# Mutating a nanobody against a CheY-like receiver domain

The target is a CheY-like response regulator receiver domain protein from Novosphingobium.

Target sequence: MTATIKEPPLVLVVEDGLLVAMAIEDALLERGFGVQVATTLARAEEIITQNLPQAALLDLQLPDGHSVELARRLHEAGCRVAISSALDSGEVFESCHFAARFGKPASPDLLADWVASVTDAGMPNPACPSPGTG

Starting nanobody, numbered sequentially rather than by an antibody scheme: QVQLQESGGGLVQAGGSLRLSCAASGNISSIKAMGWYRQAPGKERELVAGINKYGIKNYADSVKGRFTISRDNAKNTVYLQMNSLKPEDTAVYYCAVGLTARIGREEDYDYWGQGTQVTVSS

In silico complex, binder last:
Amino acid sequence: MTATIKEPPLVLVVEDGLLVAMAIEDALLERGFGVQVATTLARAEEIITQNLPQAALLDLQLPDGHSVELARRLHEAGCRVAISSALDSGEVFESCHFAARFGKPASPDLLADWVASVTDAGMPNPACPSPGTG
Amino acid sequence: QVQLQESGGGLVQAGGSLRLSCAASGNISSIKAMGWYRQAPGKERELVAGINKYGIKNYADSVKGRFTISRDNAKNTVYLQMNSLKPEDTAVYYCAVGLTARIGREEDYDYWGQGTQVTVSS
């Protein structure tokens, strides 16, 4: 008899502030998500070569550059993406129209709630019968 | 317009290794993702691993740490190195390519190979 191990949905948090990242991680863990944290774009790149996260919470400005291109690549791979910025500027976000936008500082609970809302799209729909016809 | 040629399948003892290859030809400039799926007898086809043009990878939980996907962009070839093989890895393995960079779902892939049998004996 093999024990059933259900791996939680993975969320990537890319945030150079460790205390902020830990607060976000705690909120996600409370909601049943798995979390990996990166404090730089380079570390985030390394993490995603191991598994595609279902959602990513990205700080716009990081020590080694802007997250816009990482966000685009994650989105194109099928990941749900949110970007946080210290400035509410529209011109940076024109190239990231696919991403949810949050002003900094964003509440960890608000971010975790957003993650829960966008990852629920893959949940089973028990009210929808499954036709078995060919 | 994309043709896929798989190779490297076969019979192997549990604990052994195999390396699958899939070469794409035809309209290869449109390929943005490549991957491997498998189908065991009586089961639905499932993701094994995917890689896109940016190097973002996705693995099934059951193969993490044992299987490695890689891509040779110059040859438009995707590889699956399968180590520490188990009898439950027995399946037909399908190469798949996609015209978008999405790699997480079966519907993300547009062209499929004929499949190559992998059999892992105990």

All structures and mutation effects described here are computed predictions, not measurements.

## I56Y/K57T/N58D

Is I56Y/K57T/N58D a favourable change? No, it is predicted to be highly unfavourable.

In the starting CDR2, I56 nestles among target I48, R73, L74 and A77, K57 makes a backbone hydrogen bond with target L52, and N58 touches that leucine. The variant cannot be placed reliably on the target. Tyrosine may crowd this largely hydrophobic patch, but any of the mutations could be responsible.

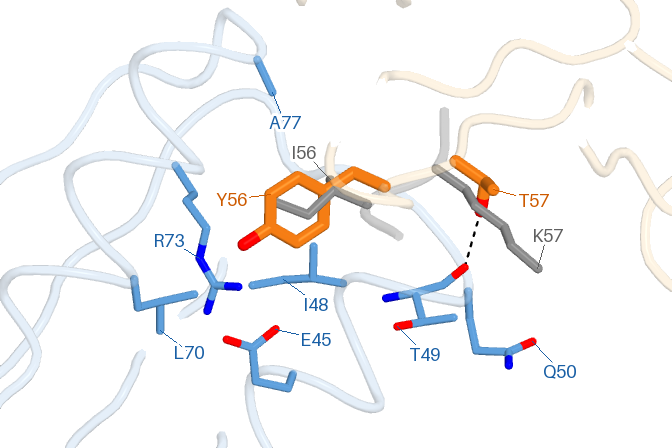
I56Y/K57T near target I48, T49 and R73, with old side chains gray, new ones orange and target residues blue. The close-ups each come from a single predicted structure, whose polar contacts are dashed; only those that persist from model to model count as bonds in the text.

## Y54D

Would you expect Y54D to help the binder engage the target? Yes, it is predicted to help.

In CDR2, Y54 lies against target R73 and E76 and hydrogen-bonds to the latter. D54 still touches R73 and gains a backbone hydrogen bond to it. Binder K53 also forms a salt bridge with target E76, and binder K64 a hydrogen bond with target N51. These gains plausibly outweigh placing the aspartate near the negative E76. This variant becomes the working design.

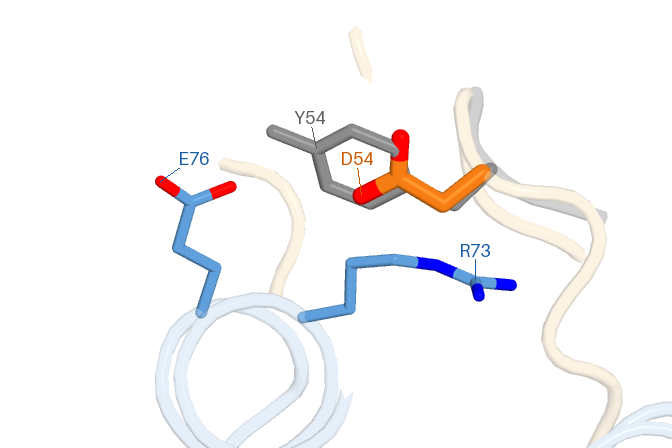
Y54D beside target R73 and E76, with the old binder laid onto the new pose.

## I103Y/E107R/D110E

Briefly, how does I103Y/E107R/D110E affect binding? It severely impairs predicted binding.

In CDR3, I103 touches target L52 and shares a backbone hydrogen bond with target A77, while E107 and D110 have no stable partners. No dependable complex emerges after mutation. Losing isoleucine is a plausible cause, although the charge reversal at 107 may also matter.

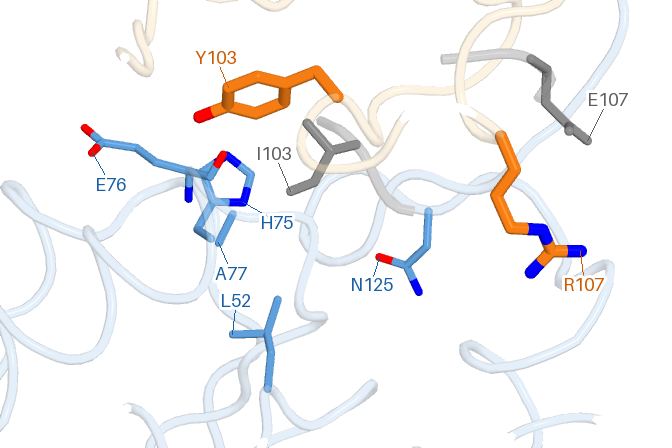
I103Y/E107R with target L52, E76 and A77.

## R102Q/D108V

What does R102Q/D108V do to binding? It greatly weakens modelled binding.

Q102 keeps the CDR3 arginine's backbone hydrogen bond with target E76 and its contacts with A77 and G78. Binder position 108 has no lasting contact before or after. Binder K57 does lose touch with target T49, but the contacts hardly explain so large a decline.

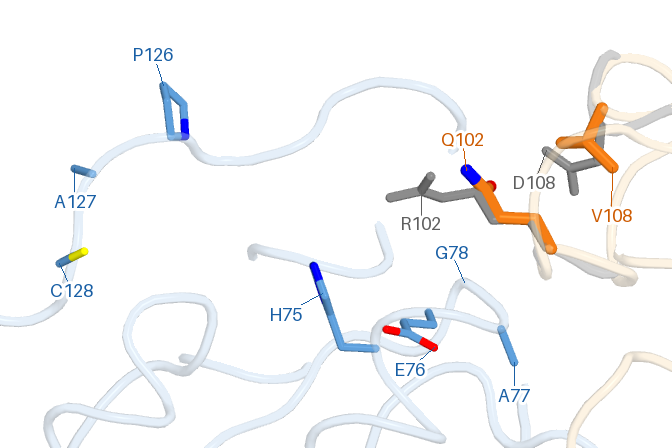
R102Q/D108V with target E76, A77 and G78.

## K57P

Is binding lost with K57P? Yes, predicted binding declines steeply.

In the working design, K57 rests against target T49 and makes backbone hydrogen bonds with target I48 and L52. With proline, the binder's placement becomes uncertain. Proline lacks an amide hydrogen and restricts the backbone, which may be incompatible with this particular pose.

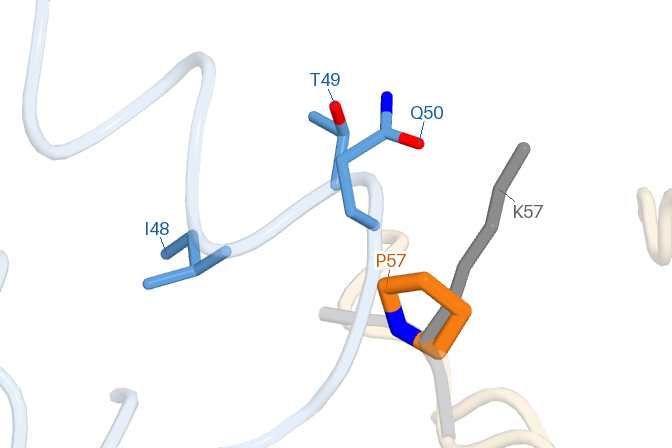
K57P beside target I48, T49 and Q50.

## I56N/R105L

Could you say whether I56N/R105L is favourable? It is computed to be strongly unfavourable.

Binder I56 contacts target I48, L52, R73, L74 and A77, whereas R105 in CDR3 has no consistent partner. The variant has no well-defined binding mode. A polar asparagine probably suits those mostly nonpolar surroundings poorly, though R105L may contribute.

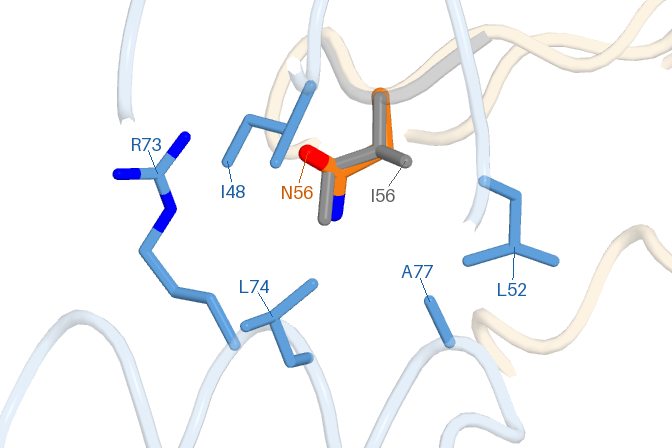
I56N laid onto the earlier pose, among target I48, L52, R73, L74 and A77.

## D110Y/Y111R

Would you expect D110Y/Y111R to help engagement? No, it is expected to hinder it greatly.

Neither original CDR3 residue holds a steady contact with the target, yet the variant cannot be positioned with confidence. Direct contacts offer no explanation; an altered loop shape is one possibility.

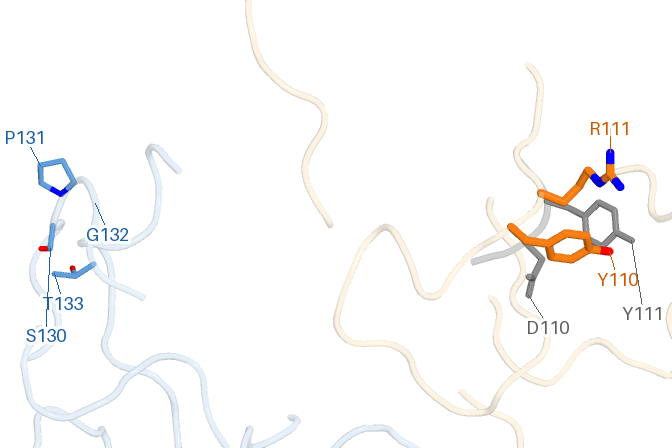
D110Y/Y111R with target S130, P131, G132 and T133.

## I103N

In short, what is the effect of I103N? Predicted binding is much worse.

Binder I103 leans on target L52 and hydrogen-bonds to the backbone of A77, while N103 yields no reliable arrangement. Asparagine could in principle make the same backbone bond, so this single mutation suggests that the hydrophobic side chain itself matters.

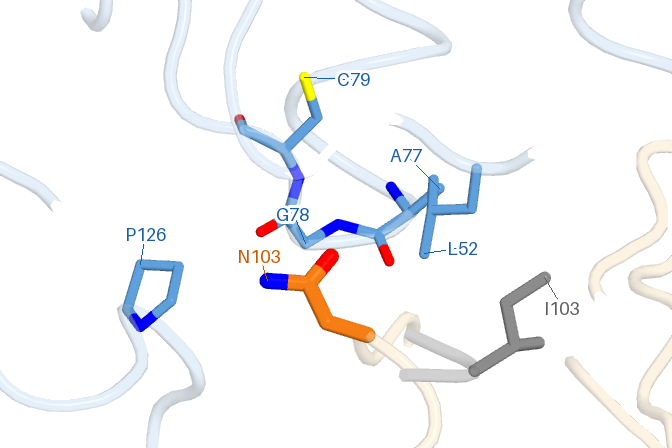
I103N laid onto the earlier pose, near target L52, A77 and G78.

## I103Y/D110S

What does I103Y/D110S do to binding? It sharply impairs computed binding.

Binder D110 has no regular contact to lose, but I103's contacts with target L52 and A77 give way to an uncertain complex. Both variants containing I103Y fare badly, hinting that the ring is too bulky, although both also alter binder position 110.

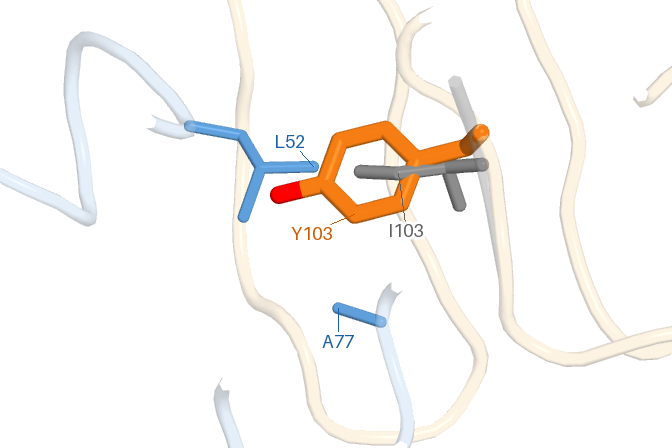
I103Y beside target L52 and A77.

## K57P/G104Q

Is binding lost with K57P/G104Q? No, predicted binding improves.

Binder G104 only grazes target L52 and A77, whereas Q104 settles against L52 and G78. The pose shifts: P57 touches target T49 and Q50 and keeps the backbone bond with L52, but not the one with I48. Binder Y59 gains a backbone hydrogen bond to target N51, while D54 loses its bond to target R73, and I56 moves off target L74 and A77.

Since K57P alone is harmful, G104Q makes the difference here, perhaps by supporting a pose that accommodates proline. Its effect without proline is unknown. Both mutations join the working design.

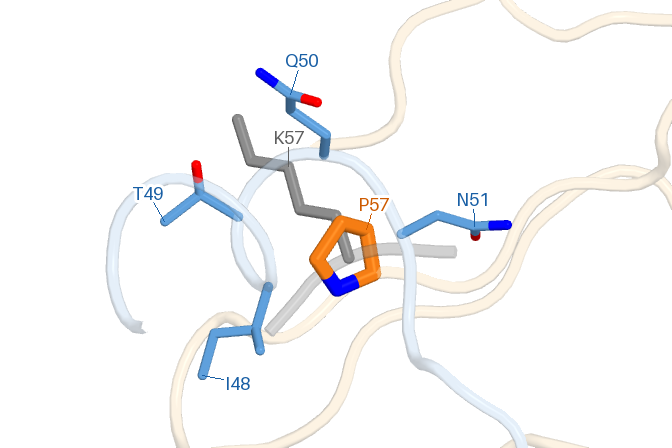
K57P with target I48, T49, Q50 and N51.

## Y59V/Q104T/R105N

Is Y59V/Q104T/R105N a favourable change? Yes, it is predicted to be favourable.

In CDR2, V59 preserves the backbone hydrogen bond to target N51, so the aromatic ring seems dispensable. T104 touches target G78 but lacks glutamine's contact with L52. Binder position 105 still has no steady partner. These contacts neither explain the gain nor single out a mutation, and all three enter the working design.

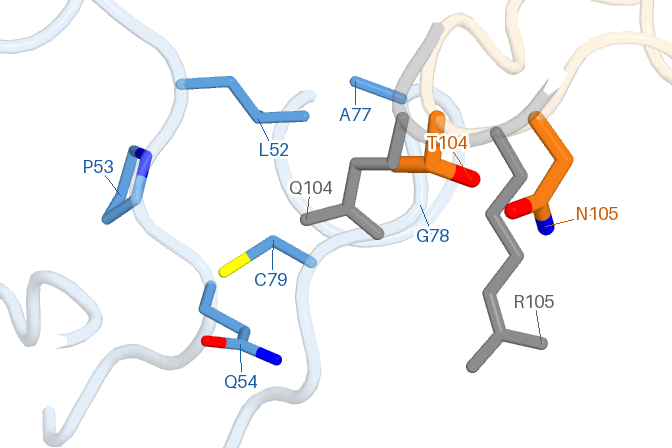
Q104T/R105N near target L52, A77 and G78.

## I56P/T104I

Would you expect I56P/T104I to help engagement? No, modelled engagement suffers badly.

Binder I56 now contacts target I48, L52 and R73, and T104 meets target G78. The variant finds no convincing fit. A second consecutive proline may distort CDR2, but its effect cannot be separated from that of T104I.

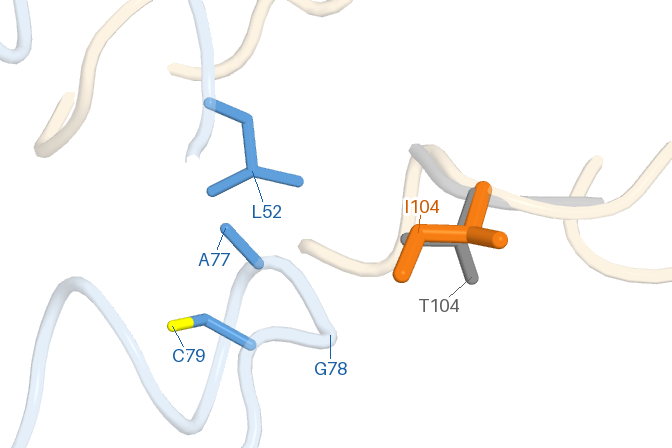
T104I laid onto the earlier pose, near target L52 and G78.

## D54Y/P57W

Briefly, how does D54Y/P57W affect binding? It greatly reduces predicted binding.

Binder D54 touches target R73, while P57 lies along target T49, Q50 and N51 and bonds to the L52 backbone. With both aromatics, no trustworthy placement emerges. Restoring tyrosine reverses an earlier helpful mutation, and tryptophan may be too large for proline's place.

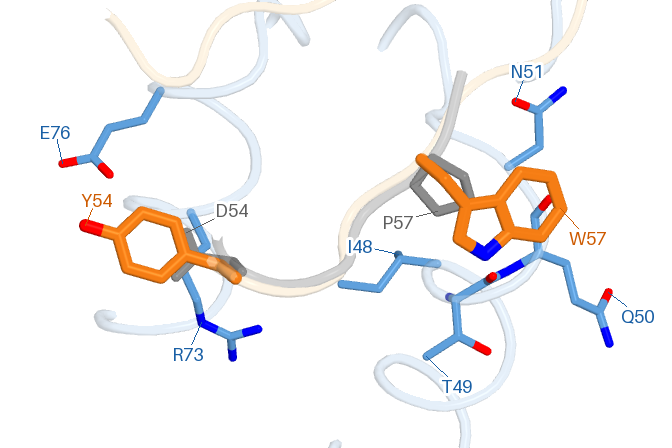
D54Y/P57W laid onto the earlier pose, near target T49, Q50, R73 and E76.

## G55S/V59R/A101M

What does G55S/V59R/A101M do to binding? It leaves predicted binding about the same.

Neither G55 nor S55 engages the target consistently. R59 keeps the backbone bond to target N51 and adds a hydrogen bond to the backbone of Q50. In CDR3, M101 touches target E76 just as alanine does. The larger side chains bring no apparent net benefit and are not carried forward.

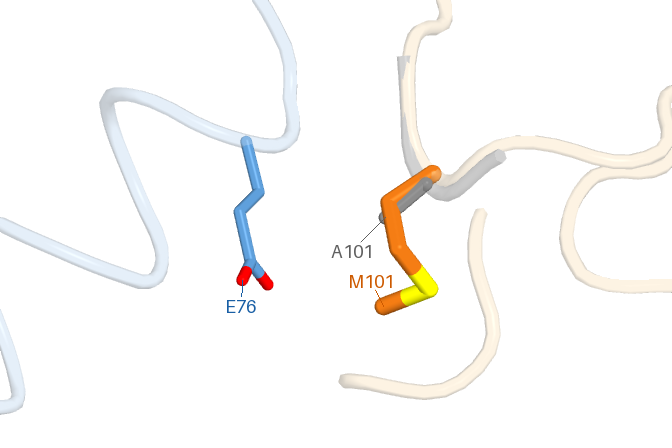
A101M beside target E76.

## I56W/A101S

Is binding lost with I56W/A101S? Yes, computed binding falls a long way.

W56 retains contact with target I48 and R73 and reaches L70 and L74, but both it and binder N58 lose touch with target L52. S101 still meets target E76. Binder D54 even gains a salt bridge with target R73 and moves clear of E76. The decline despite this suggests that covering L52 matters, although A101S may share the blame.

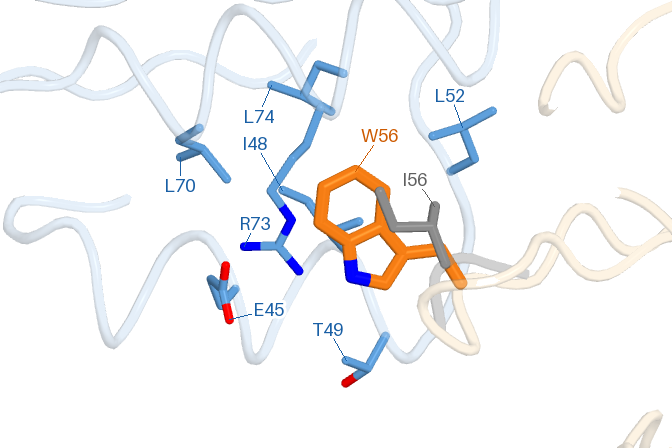
I56W among target I48, L52, L70, R73 and L74.

## I56F/P57T/T104G

Could you say whether I56F/P57T/T104G is favourable? It is predicted to be very unfavourable.

In the working design, these positions cover target I48 through L52, along with R73 and G78. The variant's position is unresolved. Phenylalanine may fit poorly despite being hydrophobic, while losing proline and restoring glycine could loosen both loops.

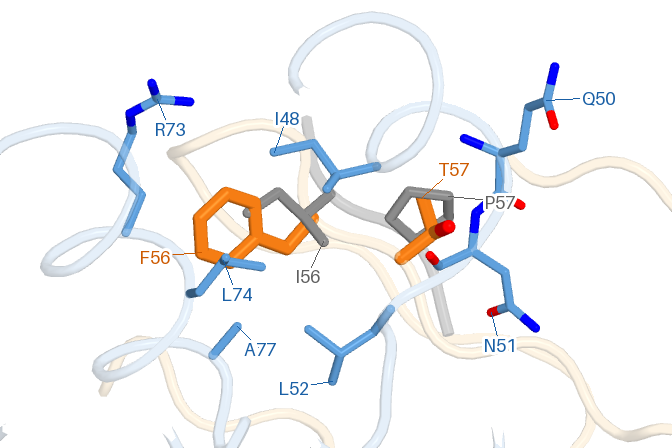
I56F/P57T laid onto the earlier pose, near target I48, Q50, L52 and R73.

## D54E/N58R/T104Y

Would you expect D54E/N58R/T104Y to help engagement? No, it is expected to be a major hindrance.

Binder D54, N58 and T104 touch target R73, L52 and G78, respectively, and the variant gives no reliable complex. Every replacement is larger, so crowding is plausible, but no single cause can be identified.

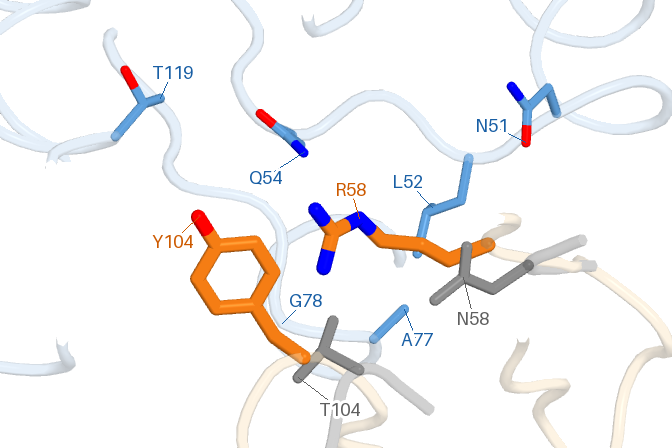
N58R/T104Y near target N51, L52 and G78.

## The final design

The best design carries Y54D/K57P/Y59V/G104T/R105N. Its interface is modelled with confidence, and its predicted binding is far better than that of the starting nanobody.

Final sequence: QVQLQESGGGLVQAGGSLRLSCAASGNISSIKAMGWYRQAPGKERELVAGINKDGIPNVADSVKGRFTISRDNAKNTVYLQMNSLKPEDTAVYYCAVGLTARITNEEDYDYWGQGTQVTVSS

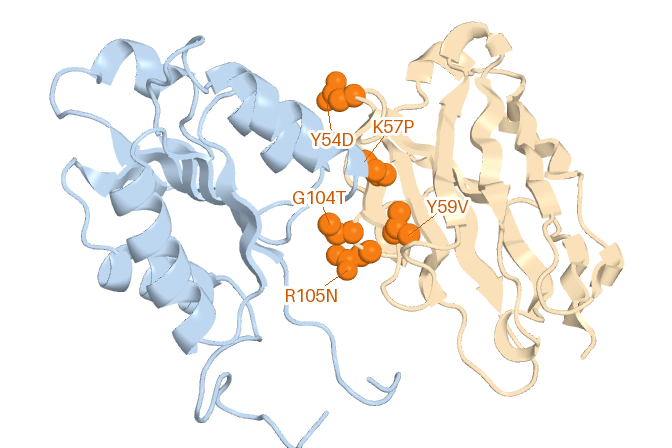
The final complex, with the target pale blue, the binder pale orange and side chains that differ from the start as orange spheres.

## What this target wants from a binder

The predictions favour CDR2 lying along target I48 to L52, and CDR3 along target E76 to G78. Backbone hydrogen bonds link binder positions 57, 59, 102 and 103 to target L52, N51, E76 and A77, respectively.

They favour isoleucine at binder positions 56 and 103, both touching target L52. Beside this hydrophobic centre, they prefer aspartate to tyrosine at 54, next to target R73, with binder K53 pairing with target E76. Proline at binder 57 is favoured with glutamine or threonine at 104, against target G78, but not with glycine there. Binder positions 59 and 101 appear more tolerant.

The predictions argue against asparagine at binder 103. Less directly, because the mutations come in combinations, they discourage aromatics at 56 or 103, and asparagine or proline at 56. They also suggest caution at binder positions 107, 108, 110 and 111: every variant altering these fares far worse, even though the original residues make no steady contact with the target.